Scientist: The target is a phage protein: MIDVRGIANRLITNVNPNINAVLVVNNGYTIDEAGEQIPDYSEHDITVQLQSLSTRDLDHLGVINQQGQFIYAYARGQISALRRTKDKGSDKMKFAAYGEDDVSEWNVTQVIESYPAWVKVLLWRQ

The starting binder is: SAELAYPYRRFEQQAVAALYFMAEDGEEDRPIFRAFFQSLLREVRRLQRRVRRAGDSPEHRRLLRNLKELEDAVREALATLN

Computed backbone of the complex, before any changes:
């Protein structure tokens, strides 16, 4: 019997374990009785793996000189909202990044790769 | 050359991500994982051919060894999915 974790461990040069995360989907807004816009968010439990960007990645994406932090996330779970082609970057992910105790919030800026069971996204935070 | 090593690194990262997801809860998505690894296997084999066509060198021989290990891992993953 082939050990799937053993296969992964033979390939990796860095350990990037799965971590639990929350996908925050911006569904727009509704109008209340006073005429005010009420933001409509939904939260979805997902699993992520984080990877740093190389200098070549930053250059290719055109963000090498932008302030803030960029990171890749591979995301699996209730991720159907991430597959929208015209997402304006208003979705967010919340998780404790590797080596951090506190949950941080990251903006989803674009979908890099899309597969039926997971997506790779570019995340950004200040 | 670096132009050939970069795709290998990308394929390795994709394989690792898929393997960690599959190890945790891949049972319900077995056909999806199978299709992914089948496609990745084709891409790995295509890259092997590119490296062979680029000529013989110590760097290319090392890259071919790495690609063989990746190919073997992808085939092993496929075996668990059948």
């Amino acid at each position: 019997m082939i050990d799937v974790r053993g296969i992964a461990n033979r390939l990796i040069t860095n350990v990037n374990p799965n971590i639990n995360a929350v996908l925050v989907v911006n569904n727009g807004y509704t109008i209340d009785e006073a005429g005010e816009q009420i933001p409509d968010y939904s939260e979805h439990d997902i699993t992520v793996q984080l990877q740093s960007l190389s200098t070549r990645d930053l250059d290719h994406l055109g963000v090498i000189n932008q302030q803030g932090q960029f990171i890749y996330a591979y995301a699996r779970g209730q991720i159907s909202a991430l597959r929208r082609t015209k997402d304006k970057g208003s979705d967010k992910m919340k998780f404790a990044a590797y080596g951090e105790d506190d949950v941080s919030e990251w903006n989803v800026t674009q979908v890099i790769e899309s597969y039926p069971a997971w997506v790779k996204v570019l995340l950004w935070r200040q | 050359s670096a132009e050939l090593a970069y795709p290998y690194r990308r394929f390795e990262q994709q394989a690792v991500a898929a393997l960690y997801f599959m190890a945790e809860d891949g049972e319900e998505d077995r056909p999806i994982f199978r299709a992914f690894f089948q496609s990745l296997l084709r891409e790995v084999r295509r890259l092997q051919r590119r490296v062979r066509r680029a000529g013989d060198s110590p760097e290319h021989r090392r890259l071919l060894r790495n690609l063989k290990e990746l190919e073997d891992a992808v085939r092993e993953a496929l075996a668990t999915l059948n």

Colleague: All structures and binding outcomes here are computed predictions, not measurements.

Scientist: Binder R10 salt-bridges to target E113. If R10Q were built, would it beat the starting design at binding?

Colleague: Most likely, yes, so it becomes the running best. Q10 hydrogen-bonds to target D57 instead; a neutral side chain may sit more comfortably near target K120.

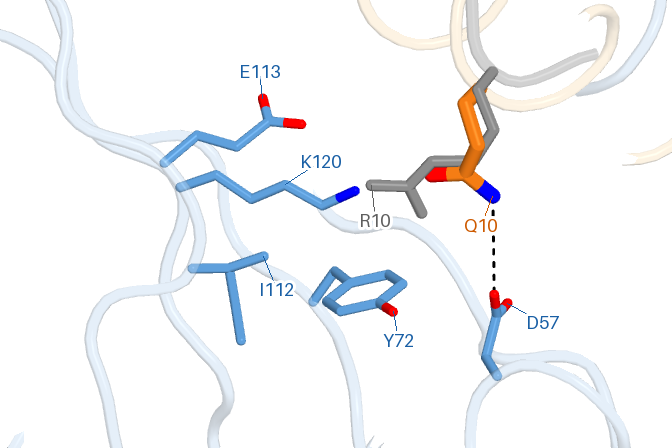
R10Q near target D57, E113 and K120, with the old side chain gray, the new orange and target residues blue. In every panel, a dashed line is a polar contact in that particular model; some don't hold up in repeat predictions, and the text doesn't count them.

Scientist: Binder E24 hydrogen-bonds to target N18, and T80 touches target I2 and V4. Does E24D with T80I strengthen the hold?

Colleague: No, predicted binding stays roughly level, so neither is kept. Those contacts persist, and D24 adds a salt bridge to target R5 without evident benefit.

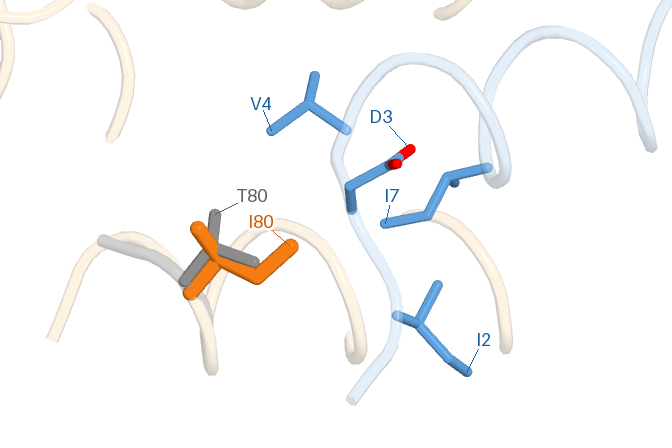
T80I beside target I2, V4 and I7.

Scientist: Binder Q14 hydrogen-bonds to target E113, and I32 rests against target P116 and A117. Would you expect Q14L with I32K to destabilise the complex?

Colleague: Yes, probably severely. No reliable pose emerges. Losing a hydrogen bond or putting charge against a nonpolar patch could each be responsible.

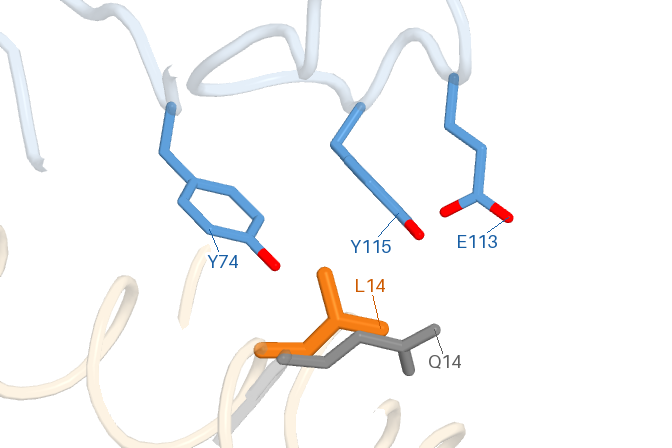
Q14L beside target Y74, E113 and Y115.

Scientist: Binder A15 grazes target L11, while E76 touches target I7 and salt-bridges to target R10. Is binding worse or better with A15K and E76L?

Colleague: Much worse, most likely. The binder's placement becomes uncertain, perhaps through crowding by lysine or loss of the salt bridge.

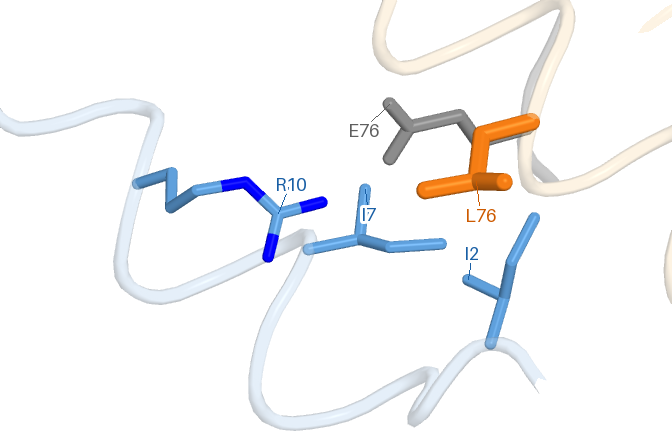
E76L, laid onto the earlier design's pose, near target I2, I7 and R10.

Scientist: Binder D25 salt-bridges to target R76, and F33 lies against target R76 and W118. Does D25G with F33G retain less affinity than the running best?

Colleague: Yes, far less is predicted, with no dependable pose. The glycines remove both side chains and may loosen their helices.

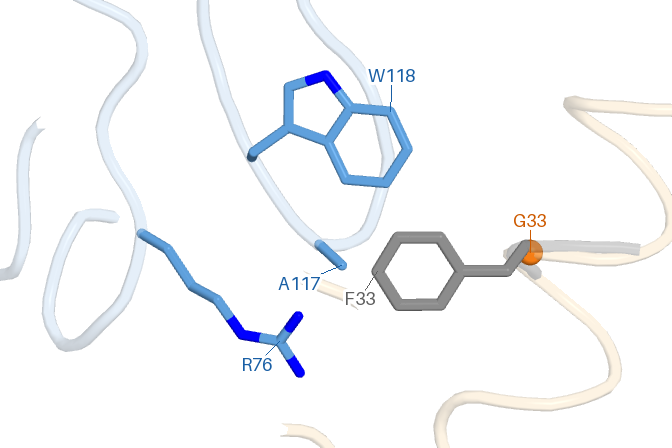
F33G beside target R76, A117 and W118.

Scientist: Binder Q13 and Q14 hydrogen-bond to target Q51 and E113 respectively. How does Q13R with Q14R compare with the running best in affinity?

Colleague: It is predicted to outperform it, and both mutations carry forward. R13 keeps target Q51, reaches S52 and Y72, and salt-bridges to D57; R14 salt-bridges to target E113. Pairing with these acids plausibly explains the gain.

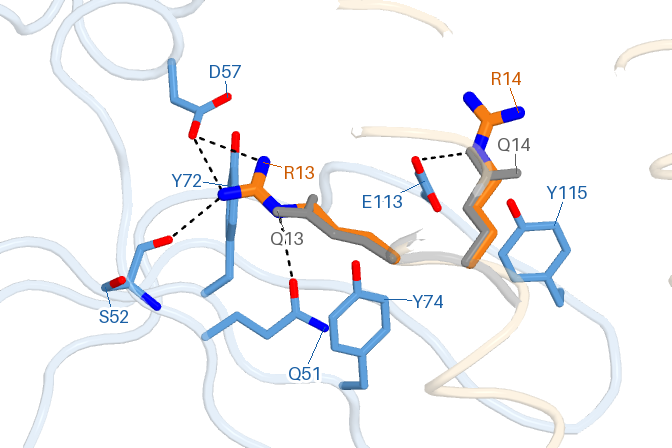
Q13R and Q14R near target Q51, D57 and E113.

Scientist: Binder E12 leans on target L11. Would E12L, if built, beat the running best?

Colleague: Probably not; it would fall short. L12 still touches that leucine, while binder Y20 loses contact with target N16. The contacts offer no clear explanation.

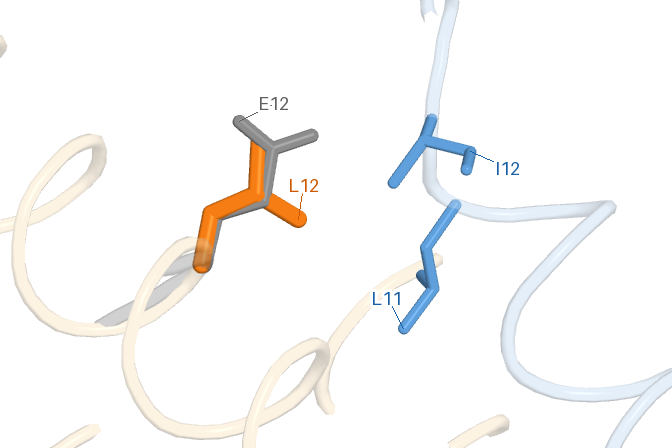
E12L beside target L11 and I12.

Scientist: Binder E24 still hydrogen-bonds to target N18. Does E24D alone strengthen binding?

Colleague: No, modelled binding hardly moves, so E24 stays. D24 keeps that bond and salt-bridges to target R5, but the cost of shedding water may cancel the benefit.

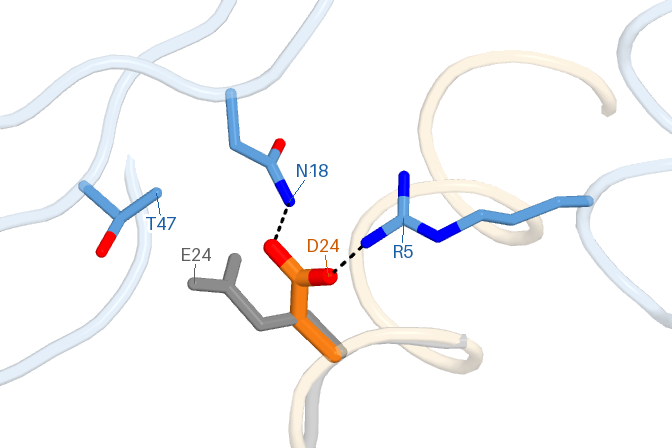
E24D near target R5, N18 and T47.

Scientist: Binder E3 brushes target R56, L19 nestles against target V4, I7 and A8, I32 meets target P116 and A117, and L70 meets target L11. Would E3D, L19P, I32L and L70Y together destabilise the complex?

Colleague: Yes, likely a great deal. No trustworthy pose remains. Proline could disrupt the first helix, though the four mutations cannot be separated.

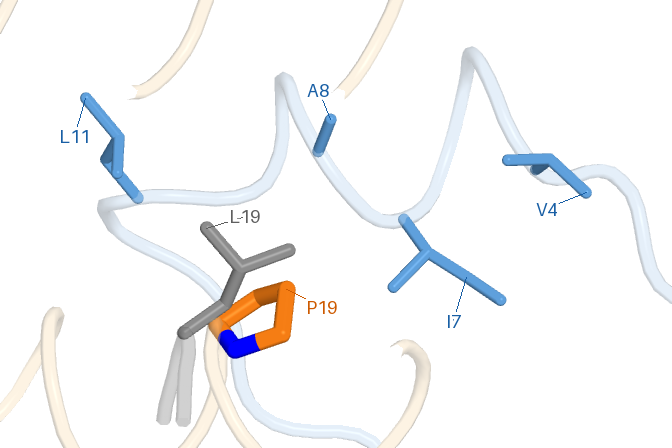
L19P facing target V4, I7, A8 and L11.

Scientist: Binder P7 has no steady target contact, and T80 now touches only target I2. Does binding get worse or better with P7E and T80I?

Colleague: Better, most likely, and both are kept. E7 makes no steady contact, I80 touches target I2 and V4, and binder E3 and Y6 gain target R56 and H60 respectively. Removing proline may steady the helix, and isoleucine suits nonpolar neighbours, although T80I brought no gain alongside E24D.

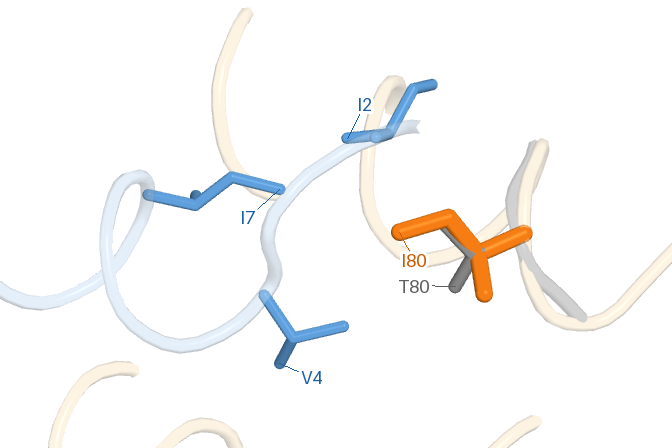
T80I against target I2, V4 and I7.

Scientist: Binder E24 hydrogen-bonds to target N18; binder E27, N66 and R75 lack steady contacts. Does combining E24H, E27G, N66R and R75I leave less affinity?

Colleague: No, it is expected to hold more, and all four carry forward. H24 lies against target N18 and T47, and R66 hydrogen-bonds to the backbone of target L11. G27 and I75 remain unengaged. Either new interaction may help, but other contacts shift too, and no mutation is isolated.

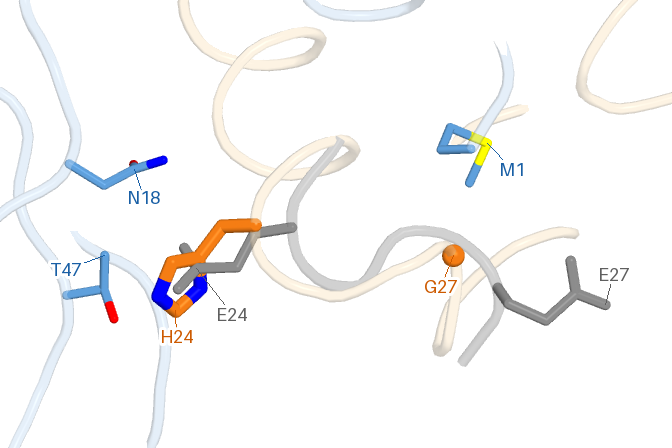
E24H and E27G with target M1, N18 and T47.

Scientist: Binder F21 sits among target T47, Q49, Y74, A75, R76 and W118, while A23 skims target V4 and R5. How does F21Y with A23M compare in affinity?

Colleague: It falls far short in the prediction. Y21 hydrogen-bonds to the backbones of target T47 and Y74, and M23 presses on target V4 and R5, but binder Y20 loses its hydrogen bond to target N9. Extra bulk may disturb a snug fit.

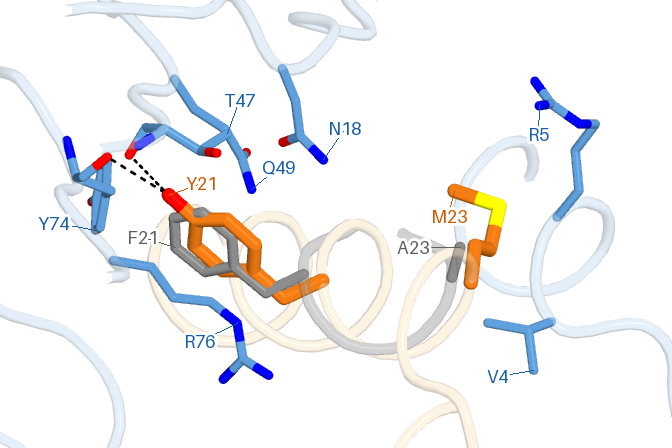
F21Y and A23M among target V4, R5, T47 and Y74.

Scientist: Binder E7 has no steady partner; R14 salt-bridges to target E113 and contacts target Y115 and W118. Would a variant with E7I and R14Q beat the running best?

Colleague: Probably not; it would fall far behind. Binder I7 stays unengaged, and Q14 hydrogen-bonds to target E113 and Y115. The missing charge pairing is a plausible cause, though E7I may contribute.

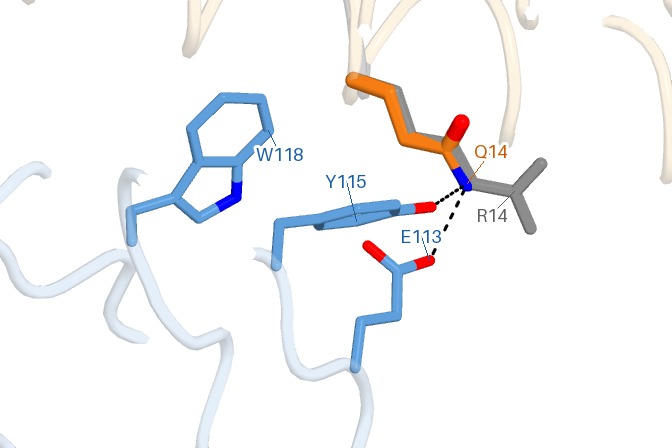
R14Q beside target E113, Y115 and W118.

Scientist: Binder L19 and A23 face the target helix around V4, F21 fills the pocket by target Y74, and F36 covers target Y115 and W118. Do L19V, F21Y, A23Y and F36V strengthen the hold?

Colleague: No, predicted binding gets much weaker, and the pose is unresolved. The valines may leave gaps while the tyrosines crowd their neighbours.

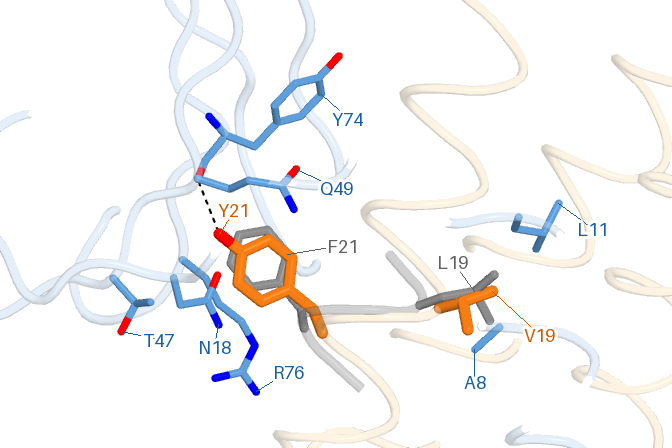
F21Y and L19V near target A8, L11, Q49 and Y74.

Scientist: Binder E69 only just reaches target L11. Would you expect E69D to destabilise the complex?

Colleague: No, stability likely stays the same, and E69 is retained. D69 is equally peripheral, which may explain why, although binder A18 loses contact with target W118.

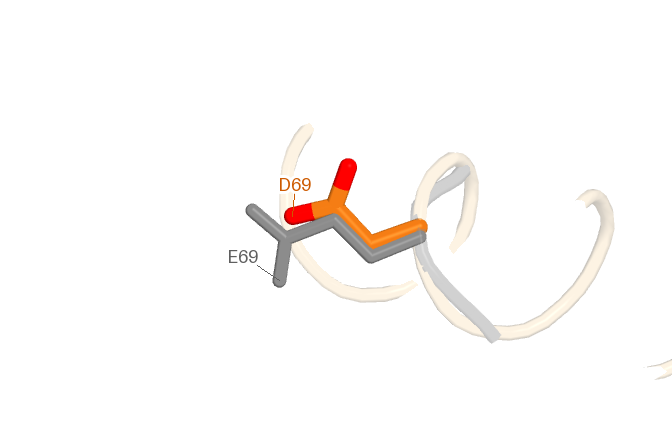
E69D, with no target residue close enough to draw.

Scientist: Binder R13 engages target Q51 and D57, and L19 contacts target V4, I7 and A8. Is binding worse or better with R13K and L19F?

Colleague: Far worse, most likely. K13 keeps both partners, F19 trades target V4 for L11, and binder R14 loses its hydrogen bond to target Y115. The larger ring may shift the helix, but either mutation could matter.

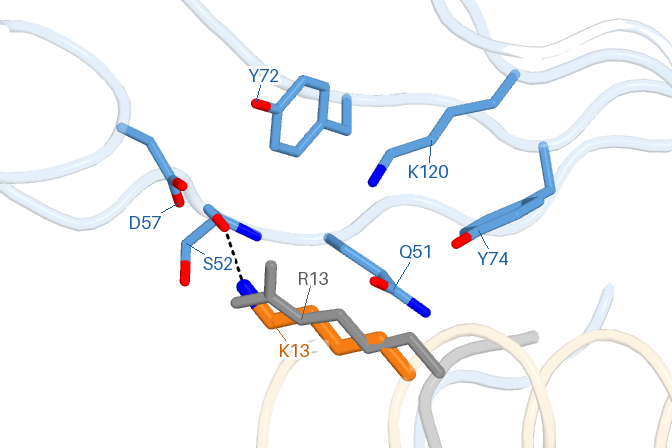
R13K near target Q51, S52 and D57.

Scientist: Binder Q10 now lightly contacts target D57 and K120, and F33 rests on target R76 and A117. Does Q10G with F33Q retain less affinity?

Colleague: Yes, computed affinity drops sharply, without a convincing pose. Glycine may weaken the helix, and glutamine gives up aromatic packing.

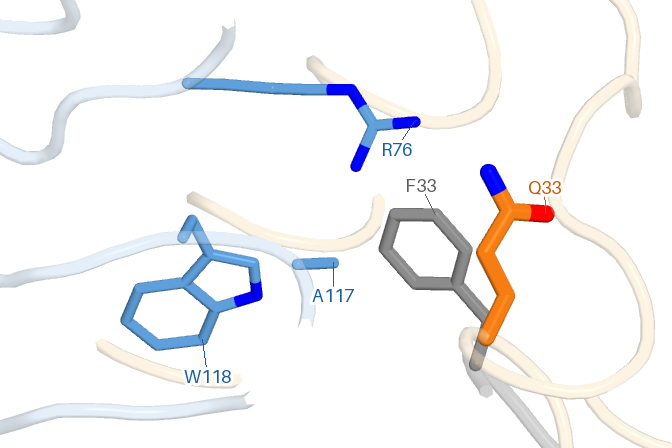
F33Q beside target R76, A117 and W118.

Scientist: With binder L19 against target V4, I7 and A8, and F33 against target R76 and A117, how does L19I with F33L compare in affinity?

Colleague: It is predicted to fall far short, and cannot be placed reliably. Both replacements are hydrophobic, suggesting that shape matters at one or both sites.

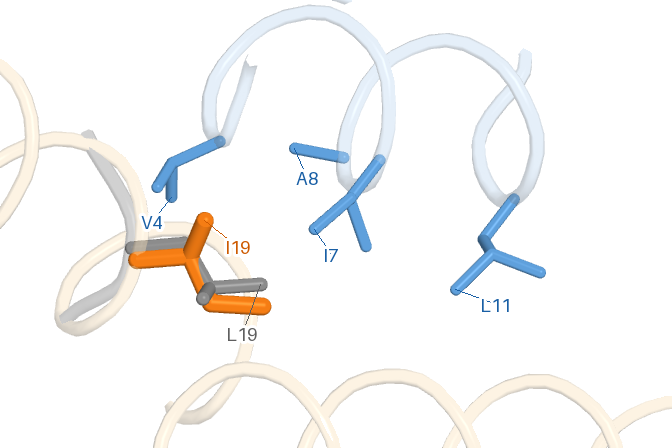
L19I facing target V4, I7, A8 and L11.

Scientist: Which design is best overall?

Colleague: The one carrying P7E, R10Q, Q13R, Q14R, E24H, E27G, N66R, R75I and T80I, predicted to bind far better than the start: SAELAYEYRQFERRAVAALYFMAHDGGEDRPIFRAFFQSLLREVRRLQRRVRRAGDSPEHRRLLRRLKELEDAVIEALAILN

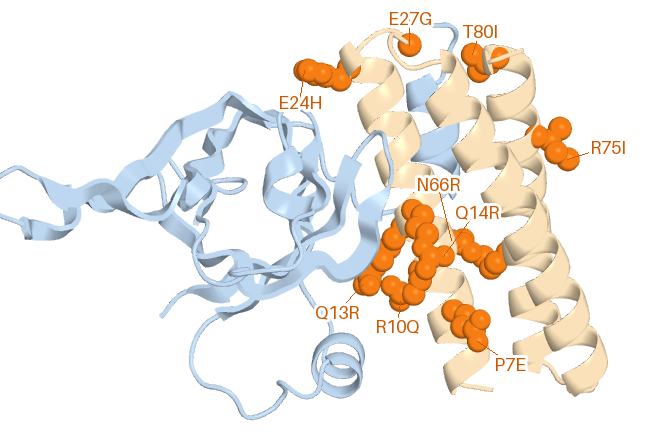
The final complex, with the target pale blue, the binder pale orange and side chains changed from the start as orange spheres.

Scientist: What does this target want from a binder?

Colleague: The predictions favor a closely fitted nonpolar core: binder L19 against target V4, I7 and A8, F21 in the pocket by target Y74 and W118, and I32, F33 and F36 along target Y115 to W118. Around it, they favor binder arginines at 13 and 14 facing target D57 and E113, with neutral glutamine at 10. The best design also keeps acids opposite target R76 and R10, and adds binder H24, R66 and I80 at the edges.

They disfavor leucine at binder position 12, and variants that reshape 19 or 33, enlarge 21 and 23, or put glycine or proline into the contacting helices. Most of those mutations came in groups, so their individual effects remain inferences.